# Nanobody variants against bacterial E2/UBC family protein E

An aspartate on a strand stands out in this site on bacterial E2/UBC family protein E, a surface otherwise made mostly of loops.

Target sequence: MSIPDRDTTFLRERGYEWEVVPDPAGSSCVIVRGFDVSGGGFTPAATDLMVRIPPQYPMTPLDMWYCDPPIRLSTNGQFAQASEVIESHIGRSWQRFSRHLNGGWRPGIDSLRSFFALIQRELQGAGRA

Starting nanobody sequence: EVQLVESGGGLVQPGGSLRLSCAASGFTFRYWTMSWVRQAPGKGLEWIGRITYYGTTNYNPSLKSLVTISRDNSKNTLYLQMNSLRAEDTATYYCARVLIFGDGDNDAFDIWGQGTTVTVSS

Predicted starting complex, target first:
């Protein structure tokens, strides 16, 4: 139930509160607790963010991210595009964001850091820089 | 299963103080912006204020000097401290969970408590 050292280094550098939970299907689920989404225009202001790490990662791409509690656009209360599906993983119900790393996955180069850049752009807003 | 339950209402003399509590259950309270709203008898709803995930508060300007909103995330509890109470503060006081952010008084709420009644009378 471990993930590569470069990924734990990344999570630590960001100061996240995080854990890794094994999924009986063979993936490792990385959970970042209290991930702030208010800057991206979501409500509630924070959620637990989960990414499933497949066994052959980093050769196999990361795909989609998950939120519990579900988050909605704070302007109208609706789900963001392609984020209304609920899936059960590791004993919890998760809102699924069907998003992928643009430009294709580069095995051995792309990582949790590059996937989180996509997550942060959508959930925390580009203007937070 | 999502619930908000207010308590601490009652009879208080003019000039008195009162602290209301709102117990939350069935959701991740600490992640949500929460609000207090009141309704005087025969009147519409009046927004009191809100408190965000980070503890930042915004208040109705007409009530700002009289009220303080706080939260204790370890107890899943929202508080409203009211001071220097007047007869016009007689109302049912509600806590509510903010779903849609407006300018505060234009916020929309998806979960409401049943309310607690405050009567200010000599």
């Amino acid at each position: 139930m471990s993930i590569p050292d470069r990924d734990t280094t990344f999570l630590r550098e960001r100061g996240y509160e995080w854990e890794v939970v094994p999924d009986p299907a063979g993936s490792s689920c990385v959970i970042v607790r209290g991930f702030d989404v208010s800057g991206g225009g979501f409500t509630p202001a924070a959620t637990d963010l989960m990414v499933r790490i497949p066994p052959q990662y980093p050769m196999t791409p990361l795909d989609m991210w998950y939120c519990d509690p579900p988050i909605r656009l704070s302007t109208n209360g609706q789900f963001a595009q392609a984020s209304e599906v609920i899936e059960s993983h590791i004993g919890r119900s998760w809102q699924r964001f069907s998003r992928h790393l643009n430009g294709g996955w580069r095995p051995g180069i792309d990582s949790l850091r590059s996937f989180f850049a996509l997550i942060q752009r959508e959930l925390q807003g580009a203007g937070r820089a | 299963e999502v619930q908000l339950v207010e308590s601490g209402g009652g009879l208080v003399q003019p000039g008195g103080s009162l602290r209301l509590s709102c117990a939350a259950s069935g959701f991740t309270f600490r992640y949500w912006t929460m609000s207090w709203v009141r309704q005087a008898p025969g009147k519409g709803l009046e927004w009191i204020g809100r408190i965000t995930y980070y503890g930042t508060t915004n208040y109705n300007p007409s009530l700002k000097s009289l009220v303080t909103i706080s939260r204790d995330n370890s107890k899943n509890t929202l508080y409203l401290q009211m001071n220097s109470l007047r007869a016009e503060d007689t109302a049912t006081y509600y806590c509510a969970r903010v779903l849609i952010f407006g300018d505060g008084d234009n916020d929309a709420f998806d979960i409401w408590g049943q309310g607690t009644t405050v009567t200010v009378s000599s």

All structures and outcomes here come from computed predictions, and none from measurement. Each variant is compared with the parent sequence, meaning the best design so far. Substitutions are always in the binder, and numbering runs sequentially along each chain rather than following an antibody scheme.

1. How would you describe the impact of Tyr53His on binding? Strongly negative, the prediction says. In the parent sequence, Tyr53 of the binder's CDR2 loop rests against target Ala45 and Ala46. With histidine, the nanobody cannot be placed reliably. A smaller, more polar ring may be a poor partner for the alanines' methyl groups.

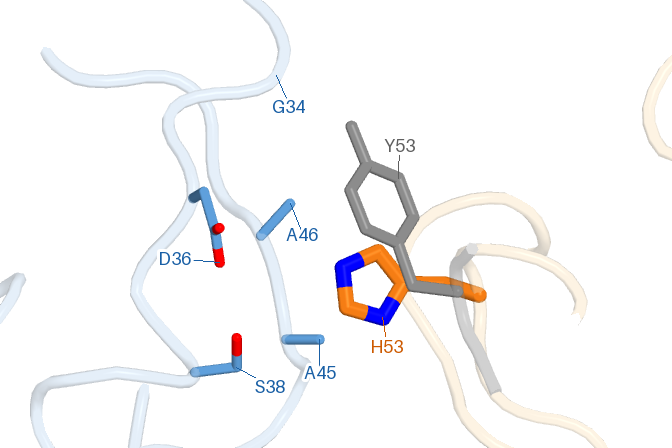
Tyr53His laid onto the parent pose, with the old side chain gray, the new one orange, and target residues including Ala45 and Ala46 blue. The close-ups each come from a single predicted structure, whose polar contacts are dashed; the text follows the consensus of the predictions, so the two can differ.

2. For binding to the target, is Ile100Phe + Phe109Tyr an upgrade or a downgrade? A large predicted downgrade. In the binder's CDR3, Ile100 lies against target Thr75 and Asn76, while Phe109 makes no lasting contact. The variant has no dependable pose. A rigid ring may fit poorly where isoleucine sits, but neither substitution can be blamed separately.

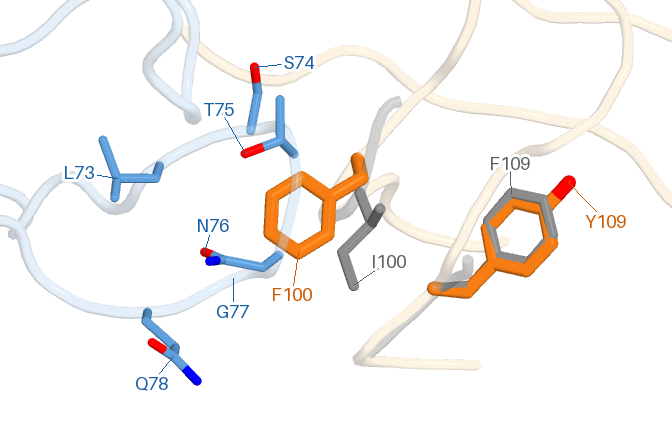
Ile100Phe + Phe109Tyr on the parent pose, with target Leu73 through Gln78.

3. Is Tyr31Asn likely to hurt the interaction with the target? Yes, it is predicted to hurt badly. Binder Tyr31, in CDR1, nestles against target Gly34, Pro44, Ala46, Thr47 and Pro69. It hydrogen-bonds to the target's Asp48 and Gly34 backbone, and pairs backbone to backbone with target Ala45. Asparagine yields no convincing complex, probably because it is too short to span these partners.

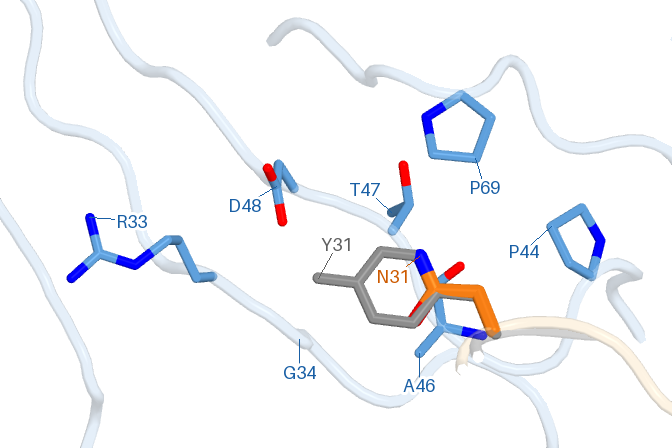
Tyr31Asn on the parent pose, among target Gly34, Asp48 and Pro69.

4. What impact does Phe101Ile have on binding? A very negative one is expected. Binder Phe101, in CDR3, leans on target Ser74, and their backbones share a hydrogen bond. With isoleucine, the nanobody's position becomes uncertain. Branching close to the backbone may disturb that bond, or the flat ring itself may matter.

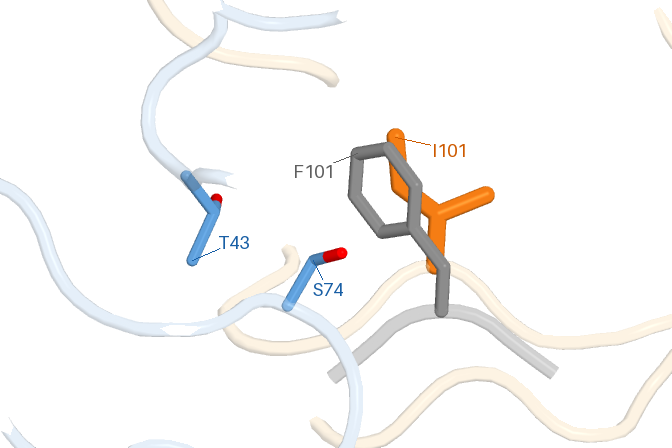
Phe101Ile on the parent pose, beside target Thr43 and Ser74.

5. Is the Tyr31Leu variant an upgrade or a downgrade? A steep downgrade in predicted binding. No reliable arrangement replaces the binder tyrosine's contacts around target Gly34, Asp48 and Pro69. Leucine is hydrophobic but has neither a ring nor a hydroxyl, which suggests that nonpolar bulk alone is insufficient here.

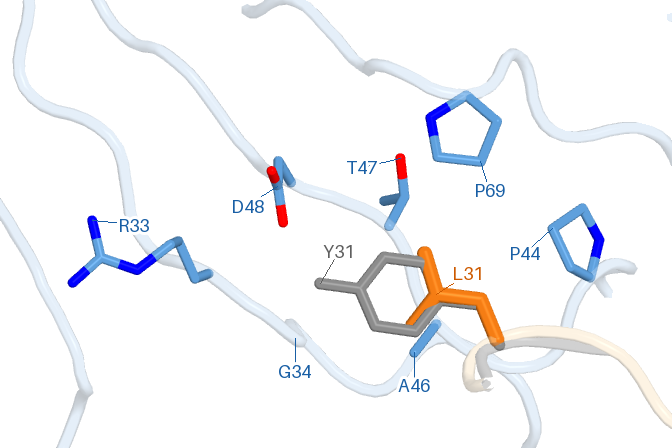
Tyr31Leu on the parent pose, among target Gly34, Asp48 and Pro69.

6. Would Tyr31Phe hurt the interaction? Yes, severely, according to the prediction. Phenylalanine keeps the binder's ring and removes only its hydroxyl, yet the complex can no longer be modelled with confidence. The likely inference is that the hydroxyl's hydrogen bonds, to target Asp48 and the Gly34 backbone, help anchor CDR1.

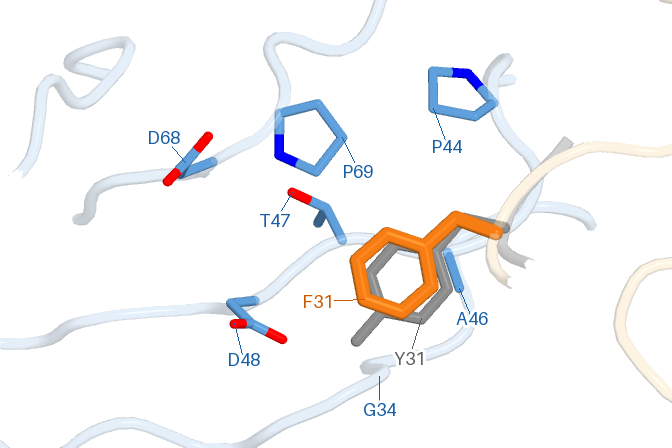
Tyr31Phe with target Gly34, Pro44, Asp48 and Pro69.

7. How would you describe the effect of Tyr53Phe on binding? Negative, as computed. The new ring still meets target Ala45 and Ala46. Elsewhere, the backbone of binder Leu99 gains a hydrogen bond to target Thr43, while binder Tyr31 loses touch with target Pro44. These mixed changes do not clearly explain the decline.

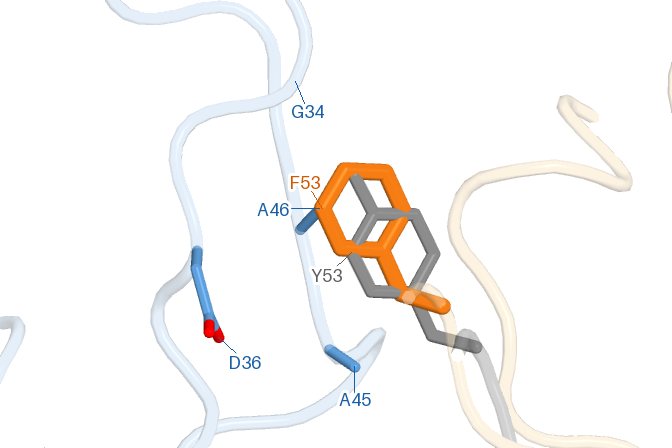
Tyr53Phe beside target Gly34, Asp36, Ala45 and Ala46.

8. Does Tyr53Phe + Leu99Gly upgrade or downgrade binding? It is a major predicted downgrade. In the parent sequence, Tyr53 contacts target Ala45 and Ala46, and CDR3's Leu99 contacts target Gly77; the variant finds no settled placement. Since Tyr53Phe alone costs less, glycine probably adds to the damage by removing packing or loosening the loop.

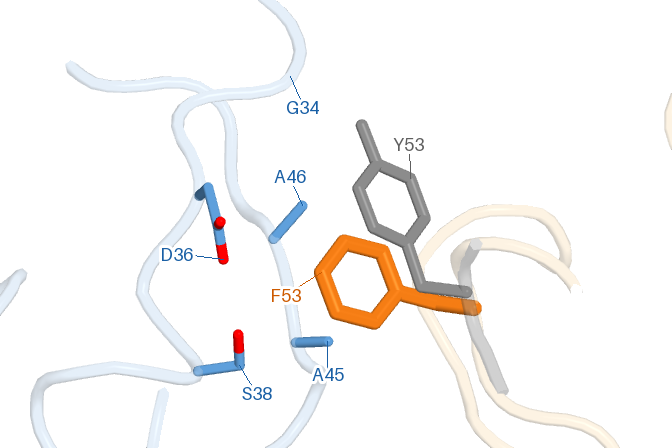
This variant's Tyr53Phe on the parent pose, near target Ala45 and Ala46.

9. Is Tyr31Arg likely to harm the interaction? Yes, the expected harm is large. Arginine could in principle pair with target Asp48, the binder tyrosine's hydrogen-bond partner, but no trustworthy pose emerges. A flexible, charged chain presumably cannot reproduce the ring's fit among target Gly34, Ala46 and Pro69.

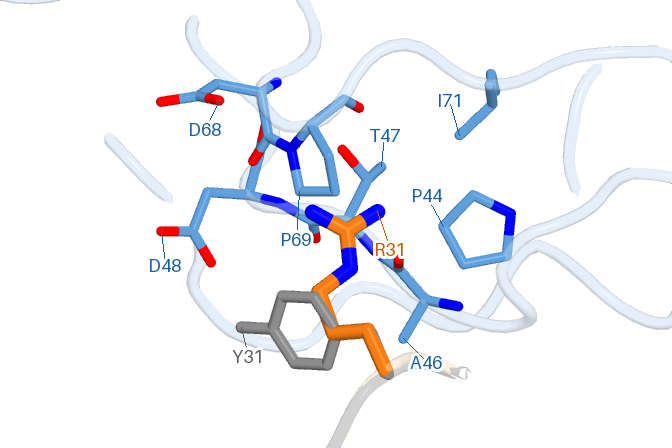
Tyr31Arg on the parent pose, near target Asp48, Asp68 and Pro69.

10. What is the impact of Tyr53Leu on binding? Positive, by prediction. Leucine keeps the contact with target Ala45 but gives up Ala46, and binder Tyr31 parts from target Pro44. Lost contacts do not explain a gain, although a compact aliphatic side chain may suit this alanine surface better than the rings do. This variant becomes the parent sequence.

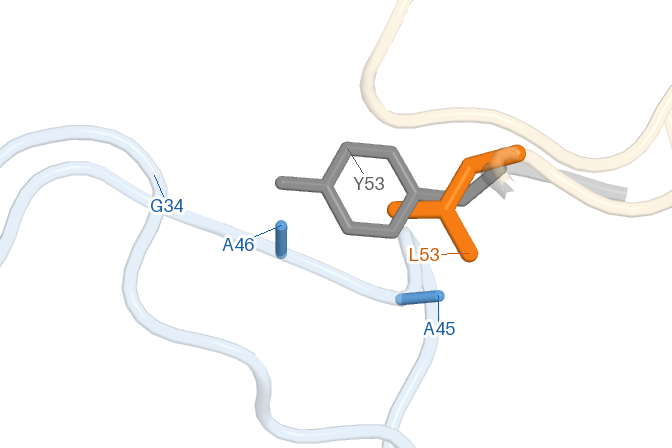
Tyr53Leu beside target Gly34, Ala45 and Ala46.

11. For binding, is Tyr31Asp + Phe101His an upgrade or a downgrade? A sharp downgrade, as modelled. The parent sequence holds target Gly34 and Asp48 through Tyr31, and target Ser74 through Phe101, whereas the variant has no credible docked position. The new aspartate may repel target Asp48, but its effect cannot be separated from the histidine's.

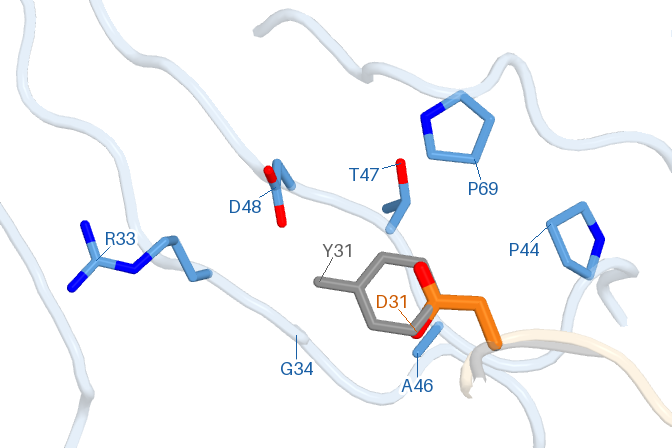
This variant's Tyr31Asp on the parent pose, near target Gly34, Asp48 and Pro69.

12. Would Thr33His + Phe101Tyr hurt the interaction? No, it is predicted to help. Binder Tyr101 keeps phenylalanine's contacts with target Ser74 and adds hydrogen bonding there. It also reaches target Phe42 and Thr43, hydrogen-bonding to the Phe42 backbone. In CDR1, His33 just grazes target Ala45, where threonine has no steady partner. Binder Tyr31 gains a backbone hydrogen bond with target Ala46 and packing against Asp48, and binder Ile100 now meets target Ser74. The contacts point toward the tyrosine, but this variant alone cannot divide the credit. Both substitutions join the parent sequence.

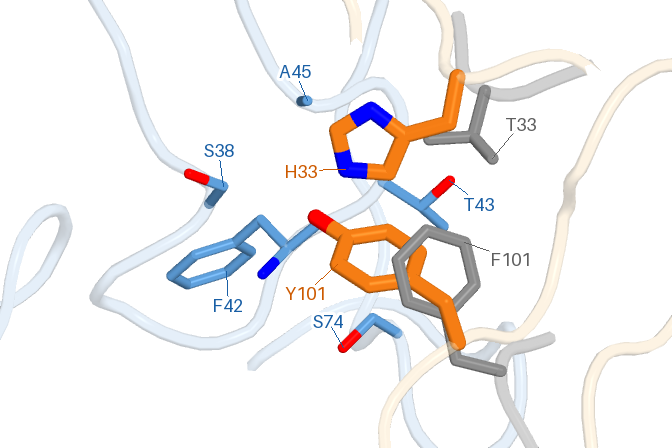
Thr33His + Phe101Tyr with target Phe42, Thr43, Ala45 and Ser74.

13. How does Trp32Phe affect binding? Very negatively, in the prediction. Binder Trp32, in CDR1, sits against target Pro44, and with phenylalanine the binding geometry is unresolved. Proline often packs well against aromatic faces, and the smaller ring may offer it too little surface.

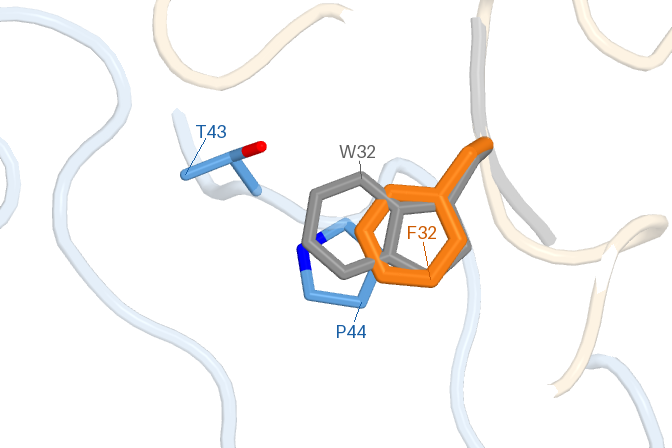
Trp32Phe on the parent pose, beside target Thr43 and Pro44.

14. Is Ile100Gly an upgrade or a downgrade? A large downgrade in computed binding. Binder Ile100 lies along target Ser74, Thr75 and Asn76, whereas glycine only brushes Ser74. Binder Leu99 picks up contact with target Thr43, but binder Tyr101 loses both its packing there and its backbone pairing with target Ser74. Isoleucine therefore seems to brace its neighbour as well as cover the target loop.

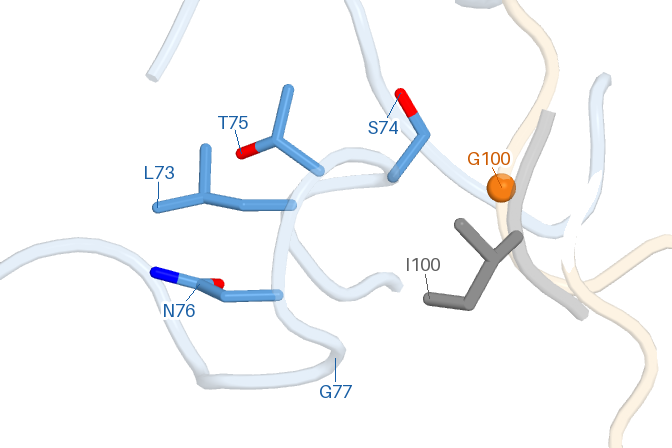
Ile100Gly beside target Leu73 through Gly77.

15. Is Tyr31Arg likely to hurt in the current parent sequence? Yes, predicted binding again falls steeply. Binder Tyr31 now has backbone hydrogen bonds with target Ala45 and Ala46, alongside its bonds to Gly34 and Asp48, and arginine leaves no well-defined complex. The gains elsewhere apparently cannot make up for this tyrosine.

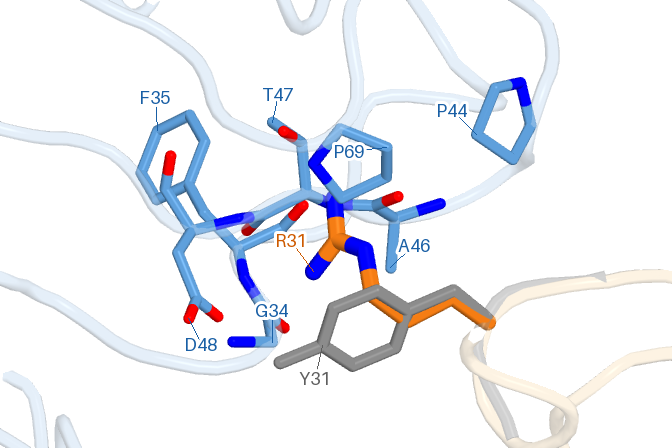
Tyr31Arg on the parent pose, among target Gly34, Phe35, Asp48 and Pro69.

16. How would you describe the impact of Tyr54Lys? Positive for predicted binding. In CDR2, Tyr54 touches and hydrogen-bonds to target Asp36; lysine keeps the contact without the bond. Neighbouring binder Leu53 gains packing against target Asp36 and Ala46. A positive charge near the aspartate may help, although no salt bridge is modelled, or the slimmer chain may let leucine settle closer. Lys54 is carried forward.

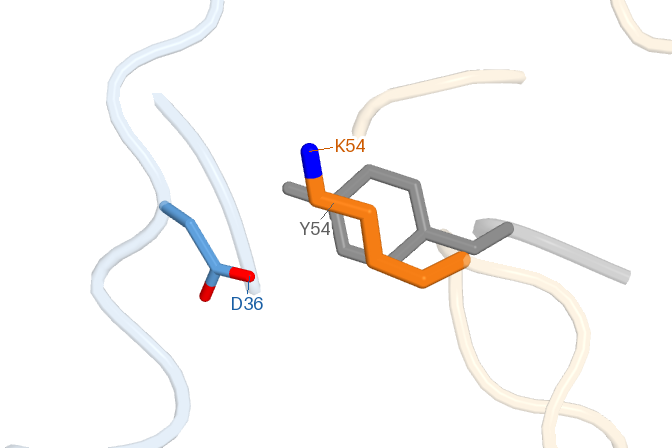
Tyr54Lys beside target Asp36.

17. For binding to the target, is Tyr101Phe an upgrade or a downgrade? A severe downgrade is predicted. Binder Tyr101 fits against target Ser38, Phe42, Thr43 and Ser74 and hydrogen-bonds to the Phe42 backbone. Phenylalanine retains only the backbone pairing with Ser74. Binder Leu53 also loses target Asp36, though the backbone of binder Val98 gains a hydrogen bond to target Thr43. Because binder His33 stays, this reversal isolates the hydroxyl, which appears to hold the ring in place.

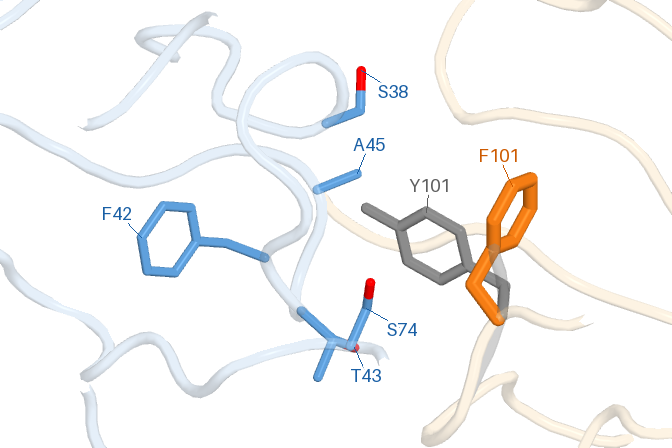
Tyr101Phe with target Ser38, Phe42, Thr43 and Ser74.

The best design overall is variant 16, which carries Thr33His + Tyr53Leu + Tyr54Lys + Phe101Tyr. It ranks far above the starting nanobody in predicted binding, and its interface is modelled with confidence.

Final sequence: EVQLVESGGGLVQPGGSLRLSCAASGFTFRYWHMSWVRQAPGKGLEWIGRITLKGTTNYNPSLKSLVTISRDNSKNTLYLQMNSLRAEDTATYYCARVLIYGDGDNDAFDIWGQGTTVTVSS

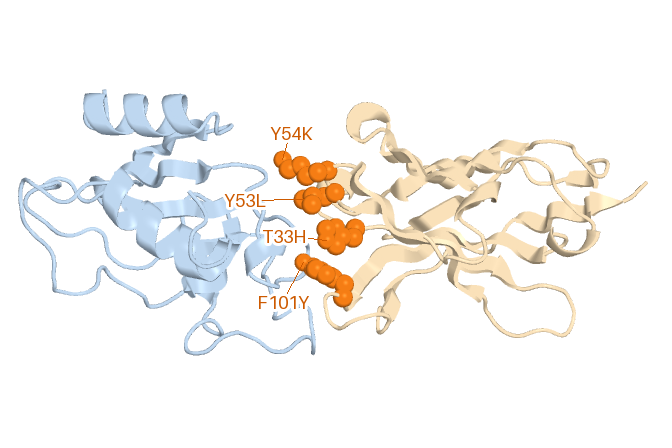
The whole final complex, with the target pale blue, the binder pale orange, and side chains that differ from the start as orange spheres.

The predictions favor a binder that grips this target with tyrosines at positions 31 and 101, each combining ring packing with hydrogen bonding. Tyr31 reaches target Asp48 and the Gly34 backbone, while Tyr101 reaches the target's Phe42 backbone. Beside them, the predictions favor a broad tryptophan at binder position 32, against target Pro44, and isoleucine at 100, along target Ser74 to Asn76.

In CDR2, the preferred residues are leucine at 53, over target Ala45 and Ala46, and lysine at 54, beside target Asp36. In the final model, binder His33 rests on target Ala45, the backbone of binder Leu99 bonds to target Thr43, and binder Arg30 forms a salt bridge with target Glu17, though none of these positions is tested alone.

The predictions argue against glycine at binder positions 99 and 100, histidine or phenylalanine at 53, and any of the tested replacements for Tyr31. They also caution against treating phenylalanine as a safe stand-in for other aromatics: at binder positions 31, 32 and 101, it costs a great deal of predicted binding.